The starting design is a 72-residue minibinder that sits against a SAM-dependent methyltransferase from Pseudomonadota, possibly a single domain of that enzyme.

Target: MPQDDLHHRDPRQLAPATQRNREPILAVLRQVLPHQGLVLEVASGSGEHAVHFAGAFPDLSFQPSDPDPAALASIDAWARTSTLPNLRPAIRLDTMAPRWPVTQADAILCINMIHISPWAATEGLIRHAAELLPAGGPLYLYGPYRQHDVPLAASNAVFDDSLRRRNPKWGLRELEAVAELARAAGFGEPQVTPMPANNLSVVFRKL

Starting design: DDDDDDEDSFYRQQLISDLREVLDEENDGEDDEEYEAVLEMLQSLADSGDERAFHIRFYDFLEKKNLFPYFV

Predicted complex (target, then binder):
């Protein structure tokens, strides 16, 4: 049993971008999340967003998730320091899996996953979100995007190149391609909000 | 567009601050001189306004030290 290794290590991961983006994201979420119900977070990473948002929305229940066991351990470790009754234990969720371990959600959040994953992960996210969300239910996306006829910021151009070098299936996605995929799955046109650091909030609502 | 330049400059300063925080957590003592040299080089690029060079050097260093996961 490898318990000595687990016992001696703090599983909490640090994600510095979370400190910079959690308040701008929260401002958008206050306008788009339902009053009550279940918010599923896909690709929760360190879990720092989940703790922050569960604290800000005590009438919502938050379900964090990630495909990576180290992320799951980090999410649960951060949750233990917060003692929030509306924050659920993390669940393993890979958007590309044929079935998700969740059968409904009133809102879905996905922060910084789409560009650090194959396109199939986006396809899986949108397909399952369309099945899970009720009419009017939001799918919230956050990250850097390419947009037709909008010059790409130098920071995003270099970031995209670094992503493609690390994995040729990764990279910044065209907002228009994501929107067309969402439309085909039964979502409306996105609400797009500019965010700090040349990022976007992109909100789709289930029709 | 002057507002865009100010926001980009602020972002580069935030990235330097974030990198310092990550390096402090990853400190093994043997890399302190290299870490300070990289932070000074990034600050010089930020001060000069060389936007592309800044981000190239930033991401190259993250890749070299396997720090990319901290900066999704």
């Amino acid at each position: 049993m490898p318990q000595d290794d687990l016992h001696h290590r703090d599983p909490r991961q640090l994600a510095p971008a979370t400190q910079r983006n959690r308040e701008p994201i929260l401002a958008v979420l206050r306008q788009v999340l339902p009053h009550q119900g279940l918010v599923l977070e896909v690709a929760s990473g360190s879990g720092e967003h989940a703790v922050h948002f569960a604290g800000a929305f005590p009438d919502l229940s938050f379900q964090p998730s990630d495909p990576d066991p180290a992320a799951l351990a980090s999410i649960d470790a951060w949750a233990r320091t917060s003692t929030l009754p509306n924050l659920r234990p993390a669940i393993r969720l890979d958007t590309m899996a044929p079935r998700w371990p969740v059968t409904q959600a009133d809102a879905i959040l996905c922060i910084n996953m789409i560009h650090i994953s194959p396109w199939a992960a986006t396809e899986g996210l949108i397909r399952h979100a369309a099945e899970l969300l009720p009419a009017g239910g939001p799918l919230y996306l956050y990250g850097p995007y390419r947009q037709h006829d909008v010059p790409l910021a130098a920071s995003n151009a270099v970031f995209d190149d670094s992503l493609r070098r690390r994995n040729p299936k990764w990279g910044l996605r065209e907002l228009e391609a994501v929107a067309e995929l969402a439309r085909a799955a039964g979502f409306g046109e996105p609400q797009v909000t500019p965010m700090p650091a040349n990022n976007l909030s992109v909100v789709f609502r289930k029709l | 567009d002057d507002d865009d330049d100010d926001e980009d400059s602020f972002y580069r300063q935030q990235l330097i601050s974030d990198l310092r925080e990550v390096l402090d957590e990853e400190n093994d003592g043997e890399d302190d001189e290299e870490y300070e040299a990289v932070l000074e080089m990034l600050q010089s690029l930020a001060d000069s306004g060389d936007e592309r060079a800044f981000h190239i050097r930033f991401y190259d260093f993250l890749e070299k030290k396997n720090l990319f996961p901290y900066f999704v």

Every structure and outcome here is a computational prediction, and nothing has been measured.

On the binder's first helix, D8, Y11, Q14, D18 and V22 meet the target's N198, A197, R20 and P16. Its third helix lays E51, H55, I56, Y59 and D60 along a helical stretch of the target from A154 to R165. Near its C-terminus, F68 touches the target's F159, L163 and R166, Y70 the target's L14, and V72 the target's I116. All mutations are in the binder, and each mutant is compared with the parent sequence, the best design so far.

Does H55→I weaken predicted binding?

Result: Yes, greatly. H55, in the third helix, rests against the target's S155 and V158, and the mutant cannot be placed reliably. A flat, polar ring may suit this partly polar surface better than a branched hydrocarbon.

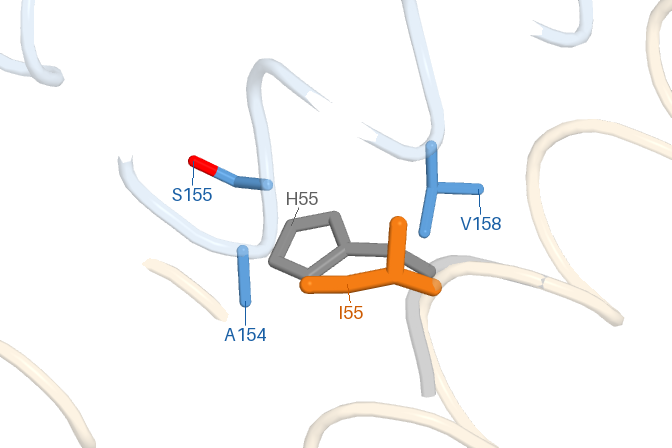
H55→I near the target's A154, S155 and V158, with the old side chain gray, the new one orange and target residues blue. Throughout, dashed lines are the polar contacts of just the one model drawn; the text follows the consensus of the predictions, so the two can differ.

Is Q14→W a predicted improvement over the parent sequence?

Result: No, it is on par. Both side chains lean on the target's R20 from the first helix, so the extra bulk seems tolerated but unrewarded. The parent keeps Q14.

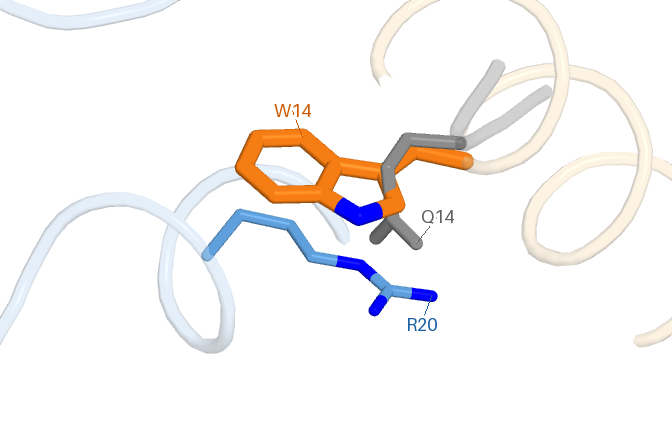
Q14→W beside the target's R20.

Is E51→Y expected to increase affinity?

Result: No, a large decrease is expected. E51, in the third helix, touches the target's A154, and with tyrosine no dependable binding mode emerges. The ring may be too bulky, or the lost charge may matter.

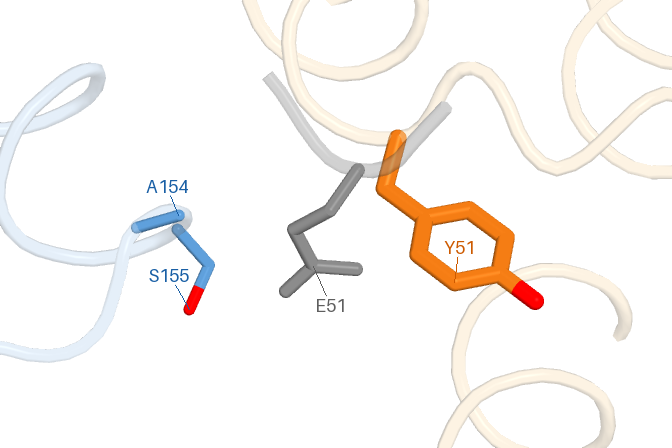
E51→Y with the target's A154 and S155.

What happens to predicted binding with E51→M?

Result: It decreases sharply, again without a reliable placement. Methionine is flexible and near glutamate in size, so bulk alone is an unlikely cause. Both replacements remove the acid, suggesting that charge or polarity counts here.

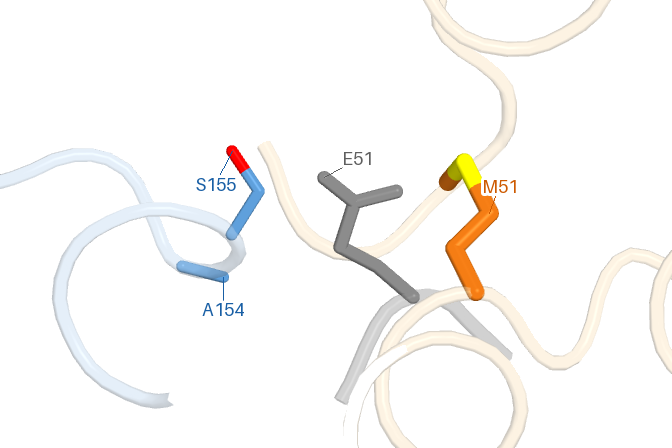
E51→M with the target's A154 and S155.

Is modelled binding tighter or looser after L15→W?

Result: Much looser. L15, in the first helix, only grazes the target's R20, yet the mutant has no trustworthy pose. Tryptophan may crowd the interface or the binder's own core.

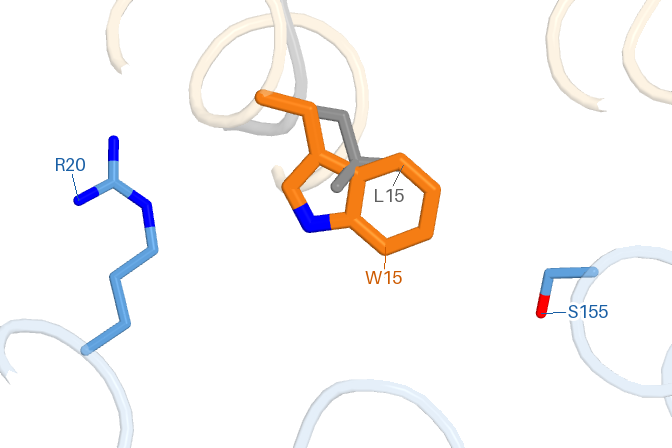
L15→W near the target's R20 and S155.

Were the binder to carry Y11→F, D18→T, R52→Y and V72→A, how would it fare?

Result: Likely far worse than the parent, with no reliable placement. In the parent, Y11 touches the target's A197, R52 brushes its V158 and V72 touches its I116, while D18 meets its P16 and forms a salt bridge with its R20. Threonine cannot keep that bridge, but no single mutation can be blamed.

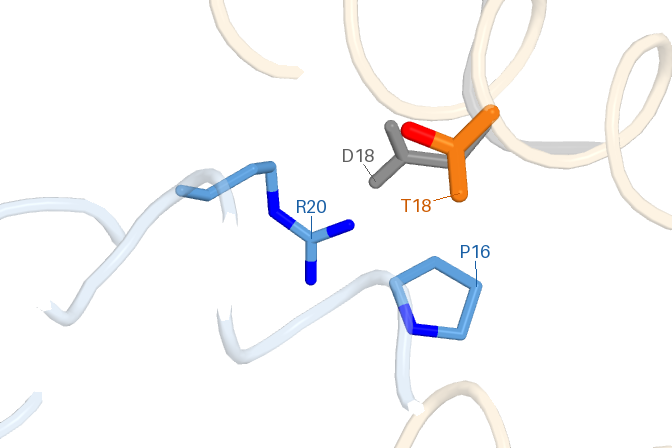
D18→T with the target's P16 and R20.

Does D8→H weaken predicted binding?

Result: Yes, it does. D8, in the first helix, hydrogen-bonds to the target's N198, which histidine hardly reaches. Losing that bond or the negative charge may be the cost, despite a new contact between the binder's V72 and the target's F159.

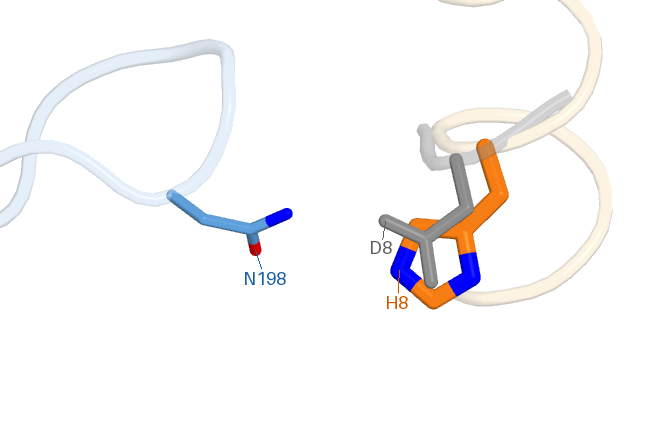
D8→H beside the target's N198.

Is the mutant with Y70→F and F71→L a predicted improvement?

Result: No, it is a large step backward. In the fourth helix, Y70 rests on the target's L14, whereas F70 only skims its L14, A15 and P16. F71 has no lasting target contact, and L71 merely brushes the target's P16 and R20. The binder's V72 shifts from the target's I116 to F159, and D8 loses its hydrogen bond. Either mutation could be unseating the tail.

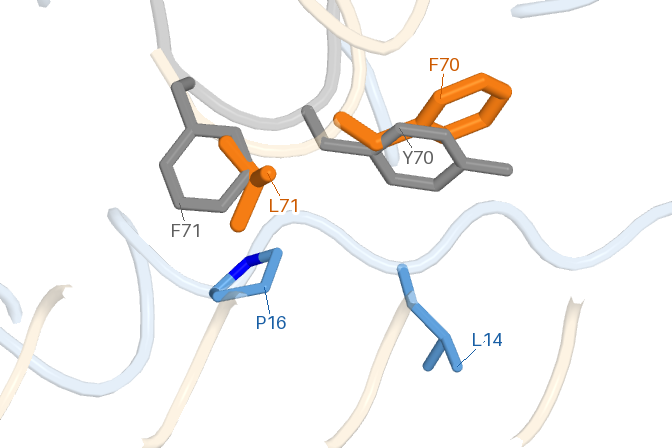
Y70→F and F71→L with the target's L14 and P16.

Is V72→F expected to increase affinity?

Result: No, a large decrease is expected. The terminal valine lies against the target's I116, and with phenylalanine the complex becomes uncertain. There may be too little room for a ring.

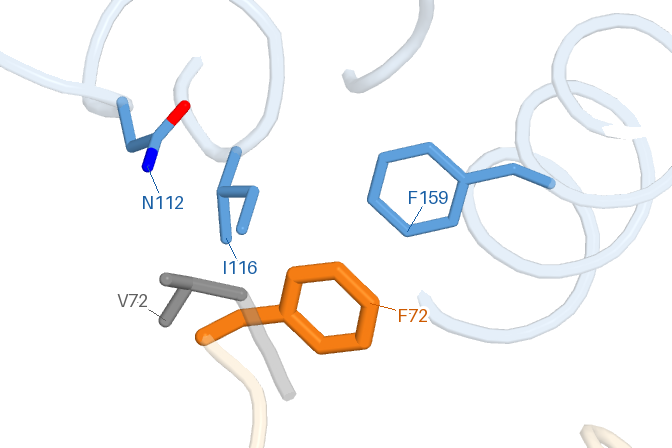
V72→F among the target's N112, I116 and F159.

What happens to predicted binding with Y11→N?

Result: It increases, and this mutant becomes the parent sequence. Asparagine keeps tyrosine's contact with the target's A197, so a small polar side chain appears sufficient beside this loop. The contacts do not explain the gain. The binder's D8 even loses its hydrogen bond to the target's N198, so that bond is evidently not essential.

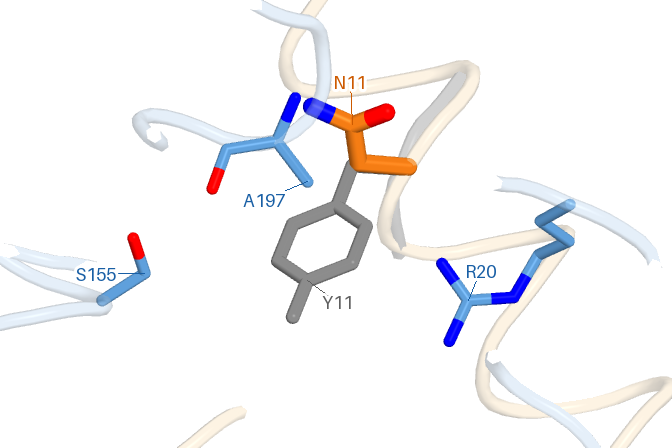
Y11→N with the target's R20, S155 and A197.

Is modelled binding tighter or looser after F68→S?

Result: Much looser. F68, in the fourth helix, lies against the target's F159, L163 and R166, and the mutant finds no dependable pose. Serine presumably cannot replace that hydrophobic contact unaided.

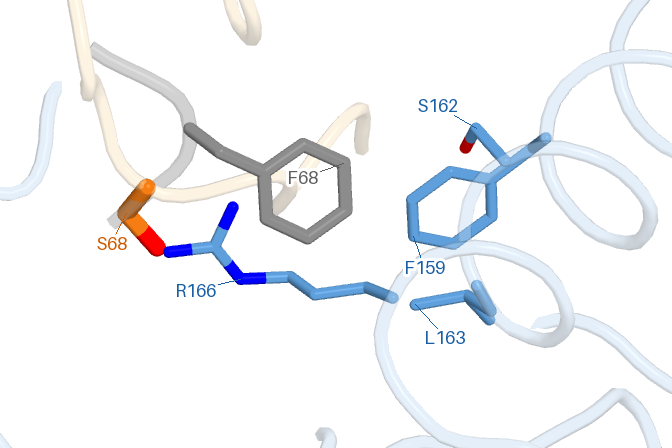
F68→S, laid onto the parent's pose, with the target's F159, S162, L163 and R166.

Were the binder to carry E7→I, how would it fare?

Result: Likely worse than the parent. E7, in the first helix, brushes the target's P196 and A197, while isoleucine makes no lasting contact. The binder's Q14 and N66 gain hydrogen bonds to the target's R20 and R166 respectively, but F68 leaves the target's L163. These mixed changes offer no clear explanation.

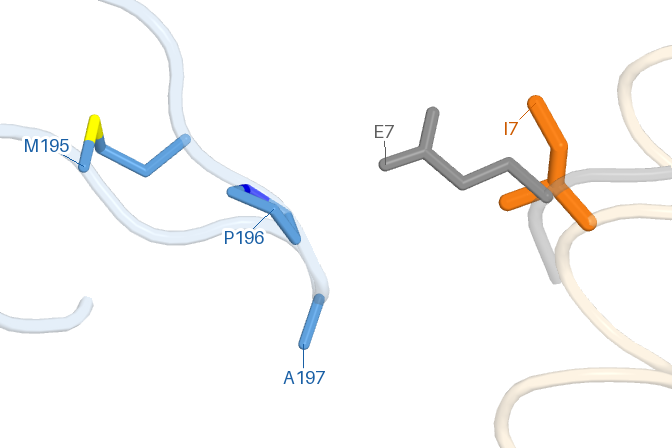
E7→I near the target's M195, P196 and A197.

Does L62→A weaken predicted binding?

Result: Yes, greatly. Neither residue holds a contact with the target, but the binder's Y59, a turn away in the third helix, loses touch with the target's V158. L62 probably supports the fold that presents this helix.

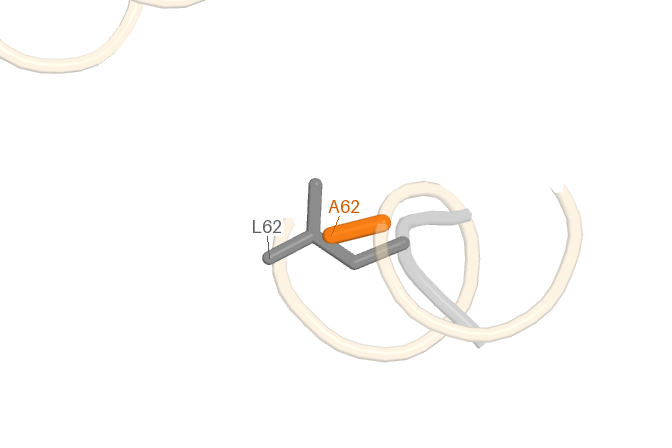
L62→A, with no target residue close enough to be drawn.

Is the mutant with D4→Q and E30→S a predicted improvement?

Result: Yes, and both mutations enter the parent sequence. D4 makes no lasting target contact, whereas Q4 hydrogen-bonds from the first helix to the target's N198. Loop position 30 stays clear of the target either way. The new bond is a plausible cause, but neither mutation is tested alone.

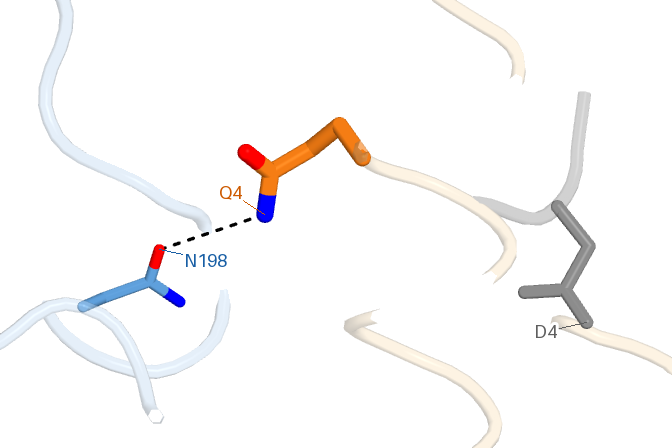
D4→Q beside the target's N198, with the old binder laid onto the new pose.

Is Q14→N expected to increase affinity?

Result: Yes, an increase is expected, and N14 is carried forward. Asparagine keeps glutamine's contact with the target's R20 and adds hydrogen bonding to it, including through the backbone. Since tryptophan brings no gain here, polar geometry seems to count for more than size.

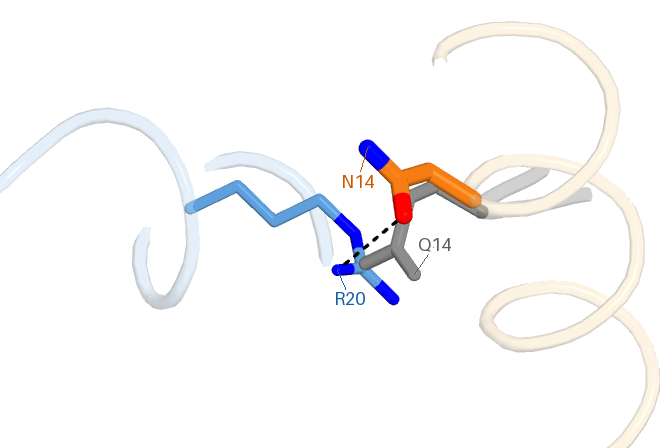
Q14→N beside the target's R20.

What happens to predicted binding with Q4→R, D18→E, Y59→I and E63→D?

Result: It decreases sharply, leaving no reliable pose. In the parent, Q4 bonds to the target's N198, Y59 covers its V158, F159 and S162, and D18 and E63 form salt bridges with its R20 and R166 respectively. The acid swaps keep their charge but alter their reach, and isoleucine lacks tyrosine's broad ring. Any of these mutations could be responsible.

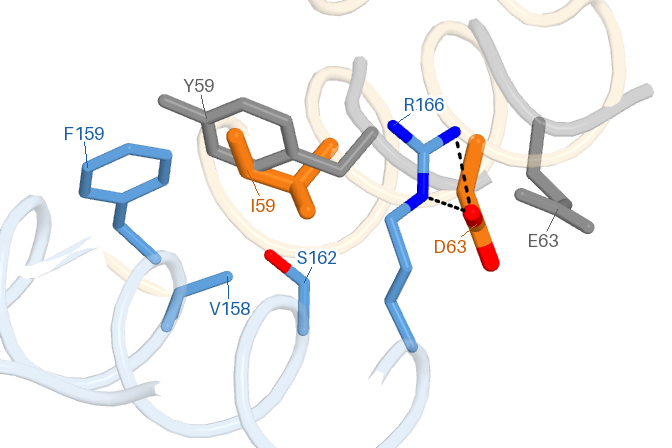
Y59→I and E63→D with the target's V158, F159, S162 and R166.

Is modelled binding tighter or looser after S9→A, N66→G, F68→S and V72→D?

Result: Tighter, and all four join the parent sequence. Positions 9 and 66 have no lasting target contact before or after. S68 gives up the target's F159 and L163 but still touches its R166, while D72 keeps valine's contact with the target's I116 and adds a salt bridge to R166. The binder's E51 leaves the target's A154. F68→S alone is very costly in an earlier parent, so its companions may compensate, perhaps through the new bridge or a more flexible loop at G66.

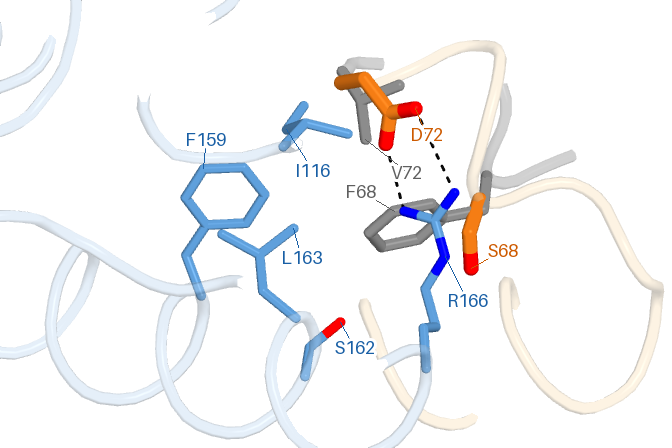
V72→D and F68→S with the target's I116, F159, S162, L163 and R166.

Were the binder to carry D72→V, how would it fare?

Result: Likely worse than the parent, so D72 stays. Valine loses the target's I116 and the salt bridge to its R166, settling against its F159. The binder's V22, L67 and P69 gain contacts, while Q4, E21 and S68 lose theirs. This reversal isolates position 72 and suggests that the acid helps anchor the remodelled tail.

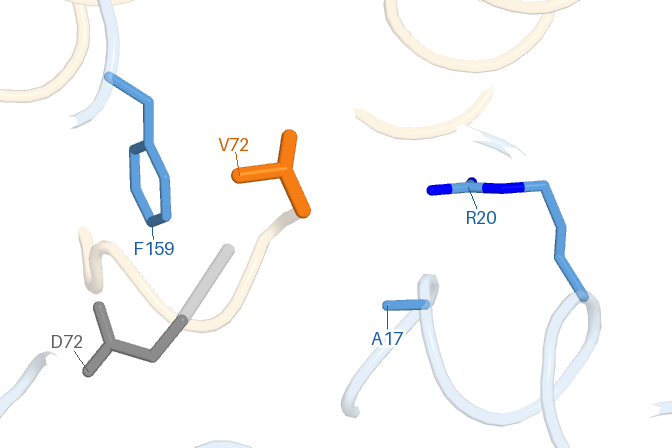
D72→V with the target's A17, R20 and F159, the old binder laid onto the new pose.

The best design carries D4→Q, S9→A, Y11→N, Q14→N, E30→S, N66→G, F68→S and V72→D. It is predicted to bind far better than the starting design, with a confidently modelled interface.

Best design: DDDQDDEDAFNRQNLISDLREVLDEENDGSDDEEYEAVLEMLQSLADSGDERAFHIRFYDFLEKKGLSPYFD

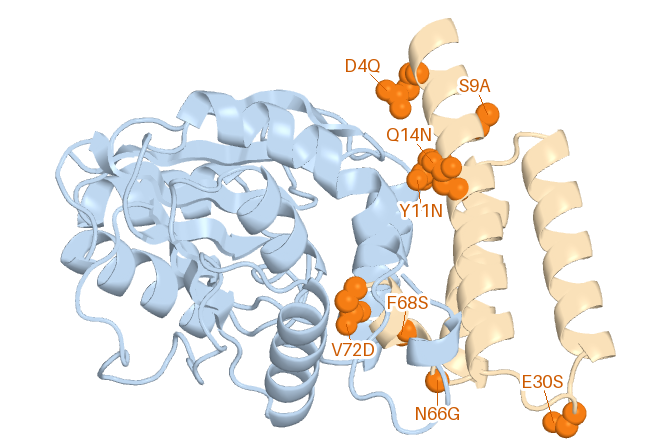
The whole final complex, with the target pale blue, the binder pale orange and side chains that differ from the start as orange spheres.

Against this target, the predictions favor polar partners for its arginines around a closely fitted central helix. The binder's N14, S17 and D18 engage the target's R20, E63 pairs with its R165, and D72 with its R166. In the center, the binder's H55 and Y59, alongside R52 and I56, cover the target's S155, V158, F159 and S162. At the edges, the amides Q4 and N11 meet the target's N198 and A197, and E21 and Y70 rest on its L14. Single mutations give the clearest support to H55, N11, N14 and D72, and to keeping L62 as a likely structural support.

The predictions disfavor large aromatic rings at binder positions 15 and 72, hydrophobic replacements for E7, E51 or H55, and histidine for D8. They accept serine at position 68 only in the company of other mutations, and do best there with an acid at 72 to meet the target's R166.